Designing a nanobody against acylphosphatase

A tryptophan stands out in this site on acylphosphatase from Pseudomonadota, a surface otherwise made largely of small residues and leucines in helices and loops. The binder is a 120-residue nanobody. All structures and outcomes here are computed predictions, plausible but not verified by measurement.

Target sequence: MQFQNILQFDKARWMMAKRLTIEGRVQGVGYRASFAGTALALGLAGWVRNRRNGAVEACIDGDAAAIETIILWAKRGPPAALVRNVTIEDAGELLLSDGSFKILPTQ

Starting binder: QGQLVESGGGLVQPGGSLRLSCADAGDIFGISTMAWYRQAPGKERELVARIAPGGSINYADFVKGRFTISRDNAKSTLYLQMNSLKPEDTAMYYCARFVLSPGGYPSEYWGQGTRVTVSA

Folding the sequences together gives this model.
């Protein structure tokens, strides 16, 4: 009963969180640092990391307008990046517990 | 580039309260995300609380309702009200300002910190 109500609130919150997969020339060009700085400036929580396949992966949560803004930013990246594609998915699992934005180890 | 100046730290007993202030001498406070971080000896710097220009707030889990972040855009000042202080809150507390330029370039600025010591 109470858990069902809590789960419904969690579901609504999950619809605002996004997972991004960023492909192109996006590693070794300052992409993660710039993404993290942009997320911090927009007040977003989440994380960003390199993937061993050459992509950058991120999870972001926060105000819908801030999420839209960083998605548009992600399609360009920092000046040295050449972004070929950004895949956007709804995240099922959310944030770091402390509400921070972090750069995670390569996976 | 304007600087951030923290104040309000000090020595308090467990259960006590402190109010930290961070004055921003620059002109971009109102469009910036502001945050408090802390660093205890031998530990990494960690987020305490963050407040966006639109007023959205995030707290670290260890805060558990004991601290309140706020901003006064008219005075370009960030605050942290710290209640129910514990010895583990002993740390250097830093003010940070994060901003995104119109061209999409992020930047960050940090203050020198103010010390908070919680001991009997």
């Amino acid at each position: 009963m109470q858990f069902q109500n809590i789960l419904q609130f969690d579901k609504a919150r999950w619809m605002m969180a996004k997972r991004l997969t960023i492909e192109g020339r996006v590693q070794g060009v300052g992409y993660r640092a710039s993404f993290a700085g942009t997320a911090l400036a927009l007040g977003l929580a989440g994380w960003v990391r390199n993937r061993r396949n050459g992509a950058v992966e991120a999870c972001i949560d926060g105000d819908a307008a801030a999420i839209e803004t960083i998605i548009l930013w992600a399609k360009r990246g920092p000046p040295a990046a050449l972004v070929r594609n950004v895949t956007i998915e709804d995240a099922g699992e959310l944030l770091l517990s402390d509400g921070s934005f972090k750069i995670l180890p390569t996976q | 580039q304007g600087q951030l100046v923290e104040s309000g730290g000090g020595l308090v007993q467990p259960g006590g309260s402190l109010r930290l202030s961070c004055a921003d001498a620059g002109d971009i406070f109102g469009i910036s995300t502001m945050a408090w971080y802390r660093q205890a000896p031998g530990k990494e710097r960690e987020l305490v609380a963050r407040i966006a220009p639109g007023g959205s707030i995030n707290y670290a889990d260890f805060v558990k309702g004991r601290f309140t972040i706020s901003r006064d855009n008219a005075k370009s000042t960030l605050y942290l009200q710290m209640n129910s202080l514990k010895p583990e809150d002993t740390a250097m507390y830093y003010c940070a300002r994060f901003v995104l330029s119109p061209g999409g370039y992020p930047s960050e600025y940090w203050g020198q910190g103010t010390r908070v010591t919680v001991s009997a």

Numbering is sequential along each chain and follows no antibody scheme. At the start, the binder's CDR3 loop lies along the target helix from S34 to L42 and reaches the tryptophan, W73. CDR1 meets the end of that helix, and CDR2 meets the neighbouring loops. Each trial mutates the current lead, initially this starting design, and is compared with it.

Trial 1. Only variants that improve binding are worth keeping. Does one with T to N at position 33 and Y to A at position 59 qualify?

Prediction: It doesn't; modelled binding falls sharply. Binder T33 packs against target A41 and hydrogen bonds to its backbone, while binder Y59 grazes target D98. The variant has no reliable placement, so its contacts are unknown, and either mutation could be responsible.

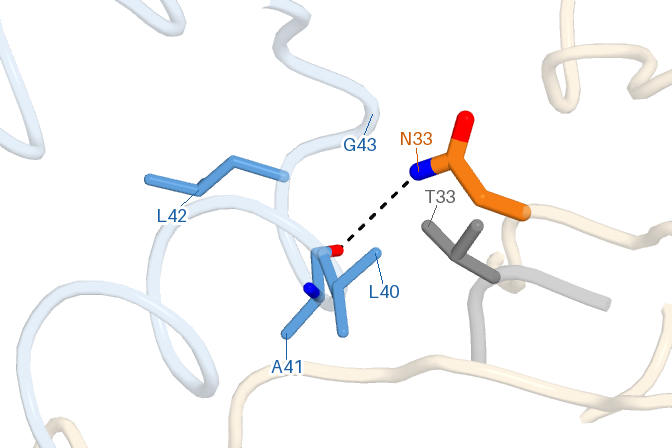
T to N at position 33, with the old side chain gray, the new one orange, and target L40, A41, L42 and G43 blue. In every panel, a dashed line is a polar contact in that particular model; only those that persist from model to model count as bonds in the text.

Trial 2. Do Y to N at position 59 and Y to Q at position 105 reduce binding?

Prediction: Yes, they greatly reduce computed binding. Binder Y105 rests against target P79, and binder Y59 brushes target D98. Smaller amides replace both rings and no clear pose emerges, perhaps because nonpolar surface is lost.

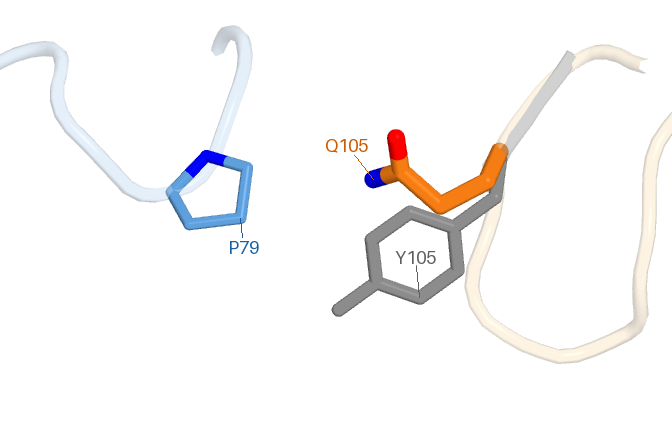
Y to Q at position 105, beside target P79.

Trial 3. Do R to Y at position 50, G to A at 104, Y to F at 105 and P to N at 106 make the nanobody bind better?

Prediction: No, it is expected to bind far worse. Binder R50 lies against target G43 and hydrogen bonds to the backbone of target G99. The binder's G104 backbone bonds to target W73, its Y105 meets target P79, and its P106 covers target S34, G37 and T38. With all four changed, the placement becomes uncertain.

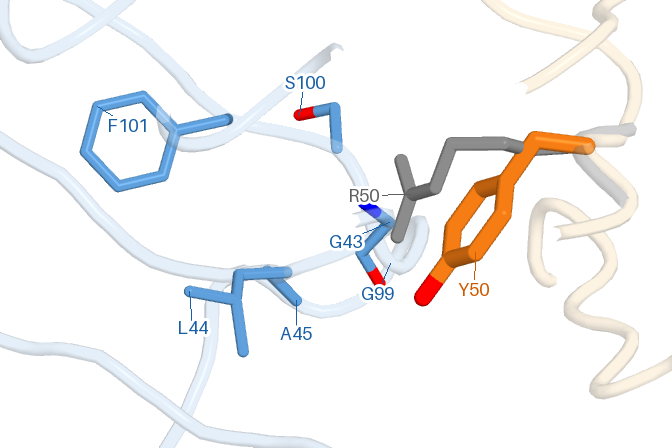
R to Y at position 50, laid onto the lead's pose near target G43 and G99.

Trial 4. Do R to K at position 50 and F to A at position 98 impair binding?

Prediction: Yes, modelled binding is severely impaired, with no dependable pose. Binder F98 covers target L40 and A41, which alanine is probably too short to do. Lysine keeps the charge of binder R50 but may not reproduce its hydrogen bond to target G99.

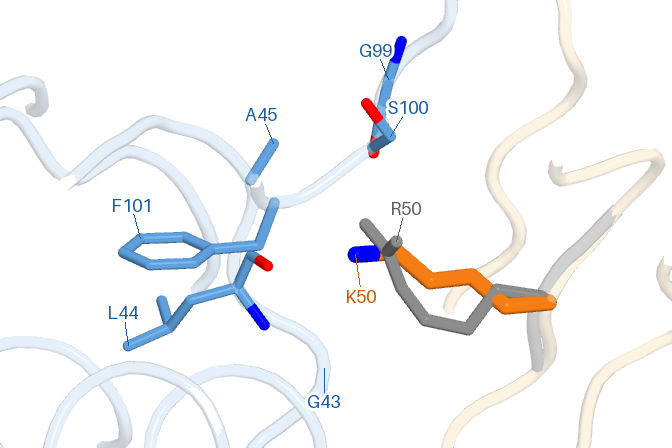
R to K at position 50, laid onto the lead's pose near target G43 and G99.

Trial 5. What would you expect from R to W at position 50 and Y to Q at position 59?

Prediction: Expect much weaker binding. The nanobody adopts a different pose, in which its W50 meets target L40 in place of the arginine's partners, G43 and G99. Binder Q59 loses the tyrosine's faint contact with target D98.

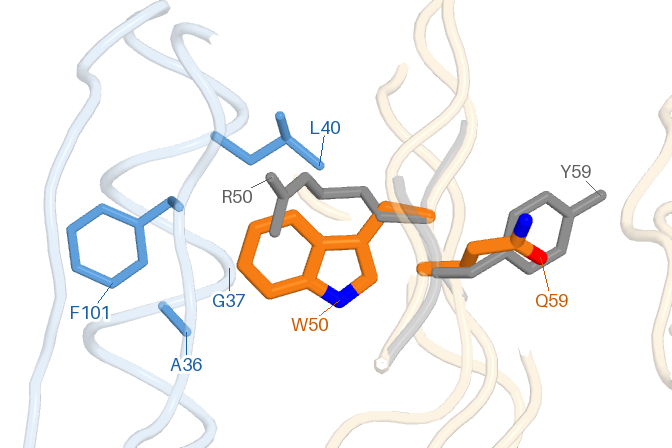
R to W at position 50 and Y to Q at 59 near target L40 and F101, with the old binder laid onto the new pose.

Trial 6. Do Y to R at position 59 and L to Y at position 100 weaken or strengthen binding?

Prediction: They weaken computed binding greatly, leaving the pose unresolved. Binder L100 fits against target T38 and L42, where tyrosine may be too bulky. A positive charge at binder position 59, near target D98, does not rescue the pair.

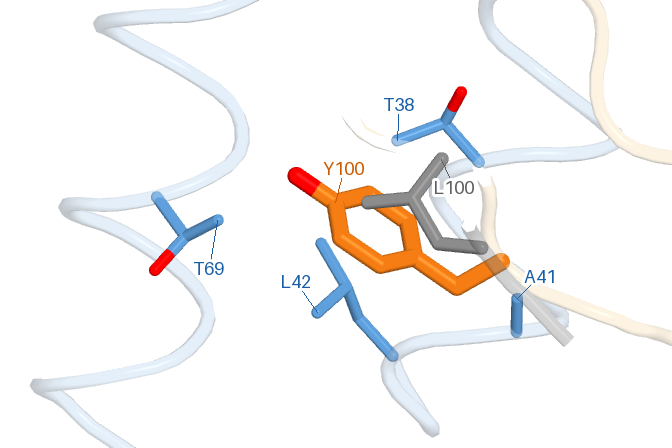
L to Y at position 100, near target T38, A41 and L42.

Trial 7. Do R to Y at position 50 and V to L at position 99 qualify as an improvement?

Prediction: They don't; modelled binding drops steeply, and no pose is trustworthy. Binder V99 only skims target A41, so losing binder R50 and its bond to the target backbone seems the likelier cause.

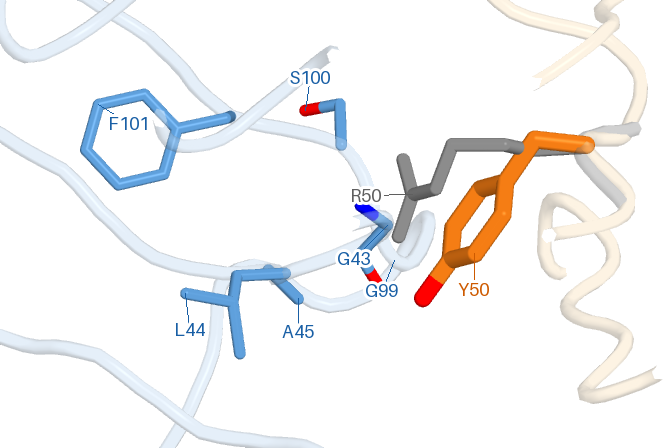
R to Y at position 50, overlaid on the lead near target G43, G99 and S100.

Trial 8. Do N to H at position 58, Y to K at 59, F to Y at 98 and Y to M at 105 reduce binding?

Prediction: Yes, expected binding is far lower, with no settled placement. In the current lead, binder N58 and Y59 lightly touch the target's loops, and binder Y105 meets target P79. Tyrosine at binder position 98 may bring a hydroxyl against nonpolar target L40 and A41, but four mutations obscure the cause.

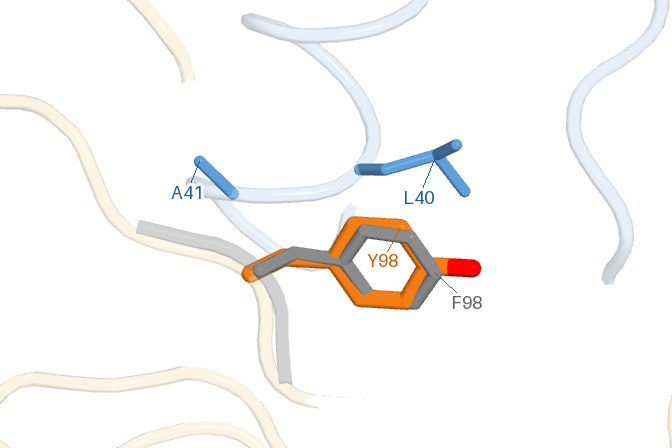
F to Y at position 98, beside target L40 and A41.

Trial 9. Do R to Q at position 50 and F to W at position 98 make binding better?

Prediction: No, computed binding is much worse and the pose is uncertain. Glutamine may fall short of the target G99 backbone that arginine reaches, and tryptophan may crowd target L40 and A41 where phenylalanine fits.

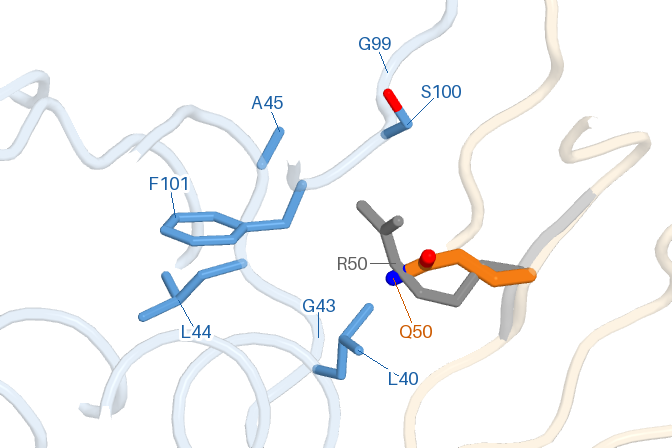
R to Q at position 50, overlaid on the lead near target L40, G43 and G99.

Trial 10. Do I to K at position 28 and G to S at position 54 impair binding?

Prediction: No, they improve modelled binding. Binder S54 hydrogen bonds to target D63, where glycine has no lasting contact, and a small hydroxyl donor suits a carboxylate. Binder position 28 has no steady contact before or after, so serine is the likelier contributor. Both mutations enter the current lead.

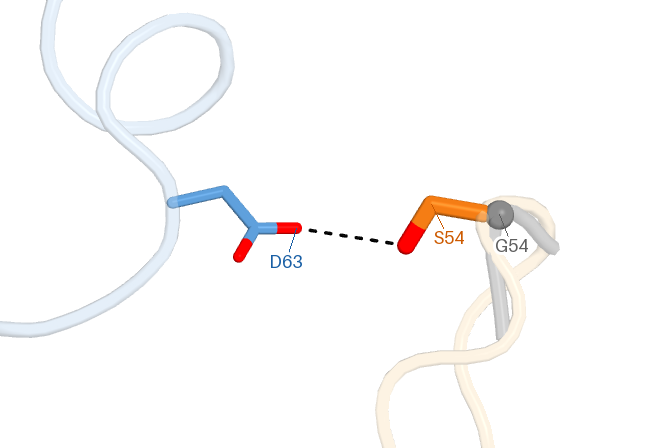
G to S at position 54, beside target D63.

Trial 11. What would you expect from M to V at position 34, N to F at 58, P to G at 102 and Y to M at 105?

Prediction: Expect stronger binding. Binder N58 only grazes target G43 and G99, whereas F58 packs against target D98 and G99, plausibly because glycine lets a flat ring approach the backbone. Binder L100 gains contact with target A41, although binder M105 keeps little of the contact with target P79. Binder positions 34 and 102 have no steady contact either way. No single mutation can take the credit, and all four join the current lead.

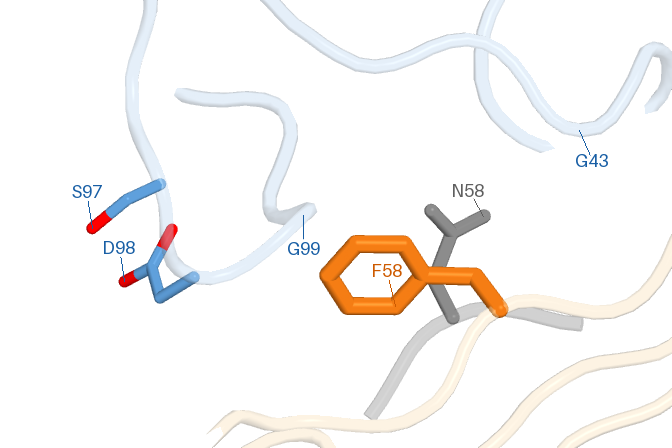
N to F at position 58, near target G43, D98 and G99.

Trial 12. Do S to E at position 54 and E to M at position 108 weaken or strengthen binding?

Prediction: They sharply weaken computed binding, and no reliable pose remains. Binder E108 only brushes target L40. Glutamate at binder position 54 replaces the donor to target D63 with a like charge, so repulsion is a reasonable explanation.

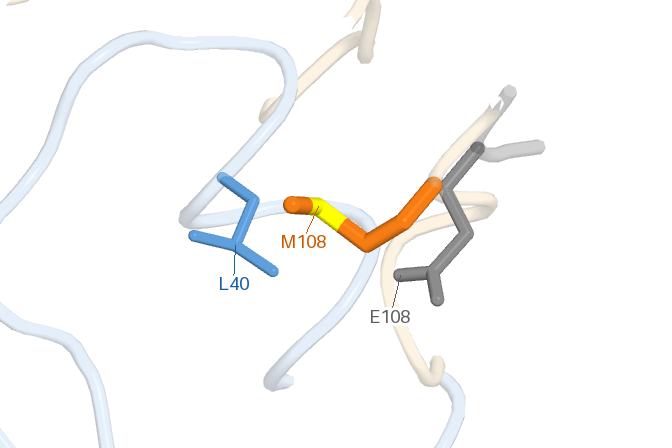
E to M at position 108, overlaid on the lead beside target L40.

Trial 13. If only gains in binding count, do T to W at position 33 and V to Y at position 99 qualify?

Prediction: They don't; modelled binding falls a long way, without a clear pose. Binder T33 now nestles against target A41 and G43 and hydrogen bonds to both backbones, while binder V99 skims that same alanine. Two large rings probably overfill this space.

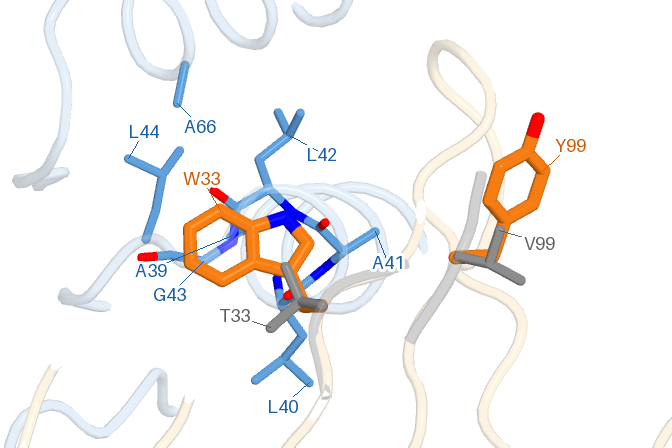
T to W at position 33 and V to Y at 99, overlaid on the lead near target A41 and G43.

Trial 14. Do F to S at position 29 and S to D at position 101 reduce binding?

Prediction: No, they increase expected binding. Neither position steadily touches the target before or after, so direct contacts do not explain the gain. Elsewhere, binder T33 adds a hydrogen bond to the target L40 backbone and a backbone-to-backbone bond with target A41. Binder P53 gains packing against target L42, while binder L100 loses target A41 and L42. The loops may be settling differently. Both mutations pass into the current lead.

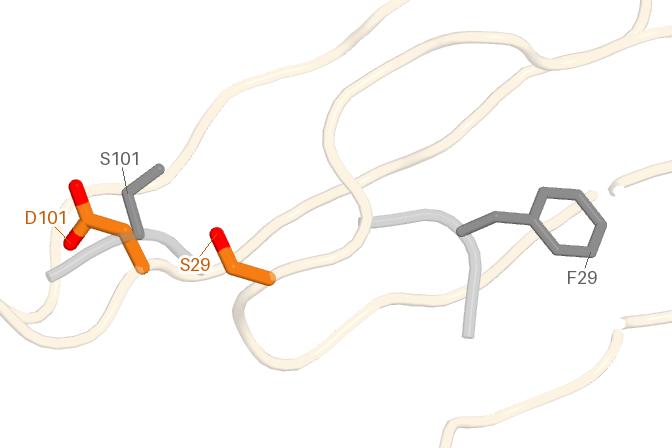
F to S at position 29 and S to D at 101, with the old binder laid onto the new pose and no target residue close enough to draw.

Trial 15. Do R to H at position 50, A to S at 52, P to Y at 53 and S to N at 54 make binding better?

Prediction: No, computed binding is far worse. Binder R50 bonds to the backbones of target G43 and G99, binder P53 meets target L42, and binder S54 bonds to target D63, with binder A52 in light contact nearby. Rewriting this stretch probably disrupts several contacts together, and the placement is unresolved.

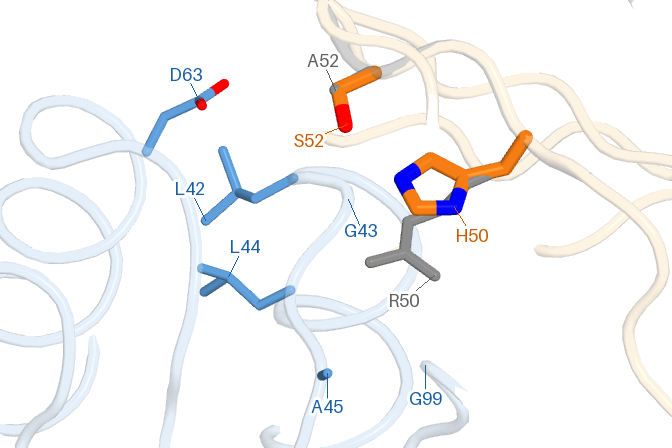
R to H at position 50 and A to S at 52, overlaid on the lead near target G43, D63 and G99.

Trial 16. Do T to W at position 33 and P to S at position 106 impair binding?

Prediction: Yes, modelled binding is badly impaired, with no dependable pose. Tryptophan is unlikely to reproduce threonine's close bonds to the backbone of target L40, A41 and G43. Serine also removes the proline ring that rests on target S34 and G37.

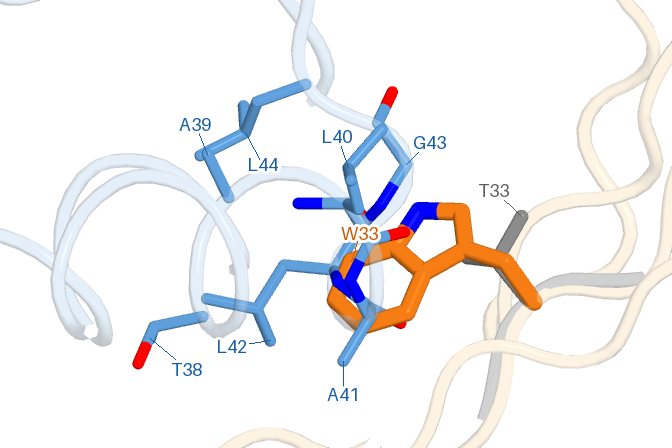
T to W at position 33, overlaid on the lead near target L40, A41 and G43.

Trial 17. What would you expect from T to E at position 33 and R to K at position 50?

Prediction: Expect far weaker binding, with an uncertain pose. Binder T33 and R50 both hydrogen bond to the target backbone around G43. Exposed carbonyls at a helix end favor donors, which glutamate's side chain lacks, and lysine may be unable to bridge target G43 and G99 as arginine does.

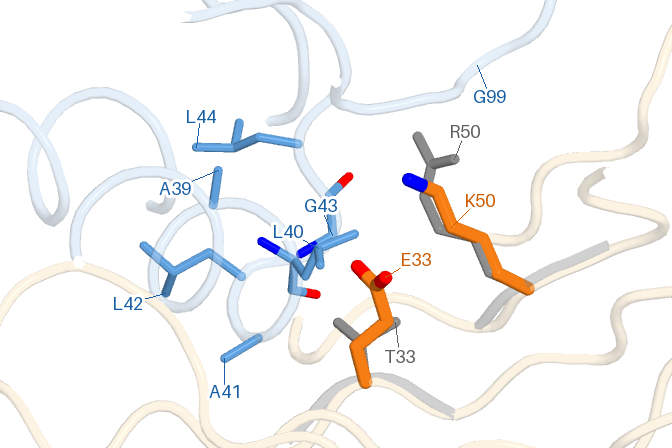
T to E at position 33 and R to K at 50, overlaid on the lead near target A41, G43 and G99.

Trial 18. Do S to F at position 54, F to L at 58, F to L at 98 and G to N at 104 weaken or strengthen binding?

Prediction: They greatly weaken computed binding, and the pose shifts. Binder F54 trades the hydrogen bond to target D63 for packing against D63, A65 and A66. Binder L58 keeps target G99 but loses D98, while binder L98 retains target L40 and A41. Binder N104 meets target P79 instead of bonding to W73, and binder R50 loses its bond to target G99. New packing, including some by binder L100 and M105, apparently cannot offset these losses.

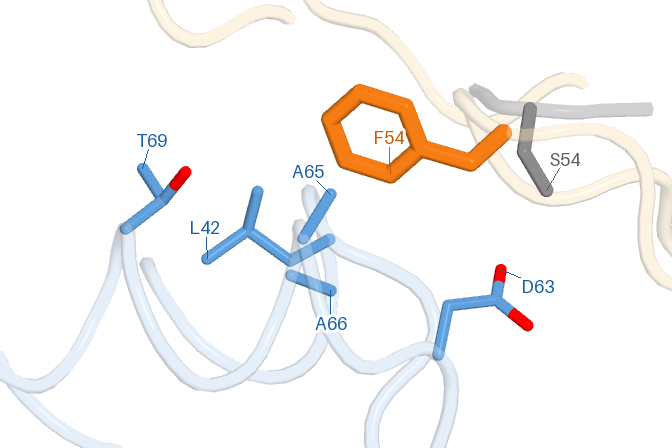
S to F at position 54, near target D63, A65 and A66.

The best design is the lead from trial 14, predicted to bind far better than the start and with a confidently modelled interface. It carries I to K at position 28, F to S at 29, M to V at 34, G to S at 54, N to F at 58, S to D at 101, P to G at 102 and Y to M at 105.

Final sequence: QGQLVESGGGLVQPGGSLRLSCADAGDKSGISTVAWYRQAPGKERELVARIAPSGSIFYADFVKGRFTISRDNAKSTLYLQMNSLKPEDTAMYYCARFVLDGGGMPSEYWGQGTRVTVSA

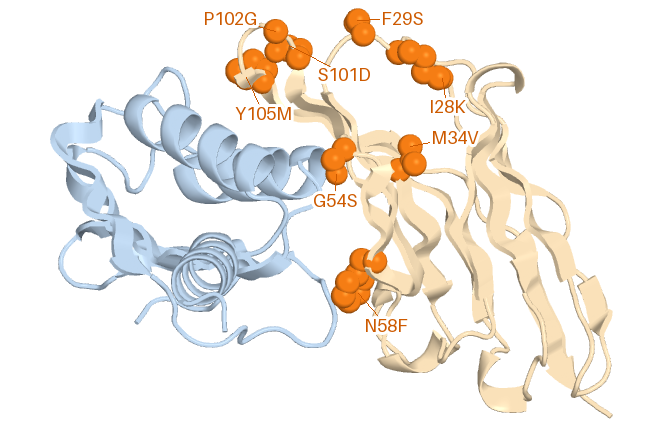
The whole final complex, with the target pale blue, the binder pale orange and side chains that differ from the start as orange spheres.

Because every trial combines mutations, the preferences at single positions are inferences. The predictions favor a binder that hydrogen bonds to the target backbone at the end of the helix: a compact threonine at binder position 33 for target L40, A41 and G43, and an arginine at binder position 50 spanning target G43 and G99. Small hydroxyls at binder positions 54 and 56 suit target D63, and glycine at binder position 104 offers its backbone to target W73.

Around those bonds, the predictions favor well-fitted nonpolar groups: binder F58 on target D98 and G99, binder F98 on target L40 and A41, binder I31 and P53 on target L42, binder L100 on target T38, and binder P106 on target S34 and G37. Within the binder, they disfavor replacing R50, even with lysine, putting bulk or negative charge at 33 or 54, resizing F98, and trading hydrogen bonds for extra packing. They also favor leaving Y59 alone, since every variant that changes it fares poorly despite its slight contact.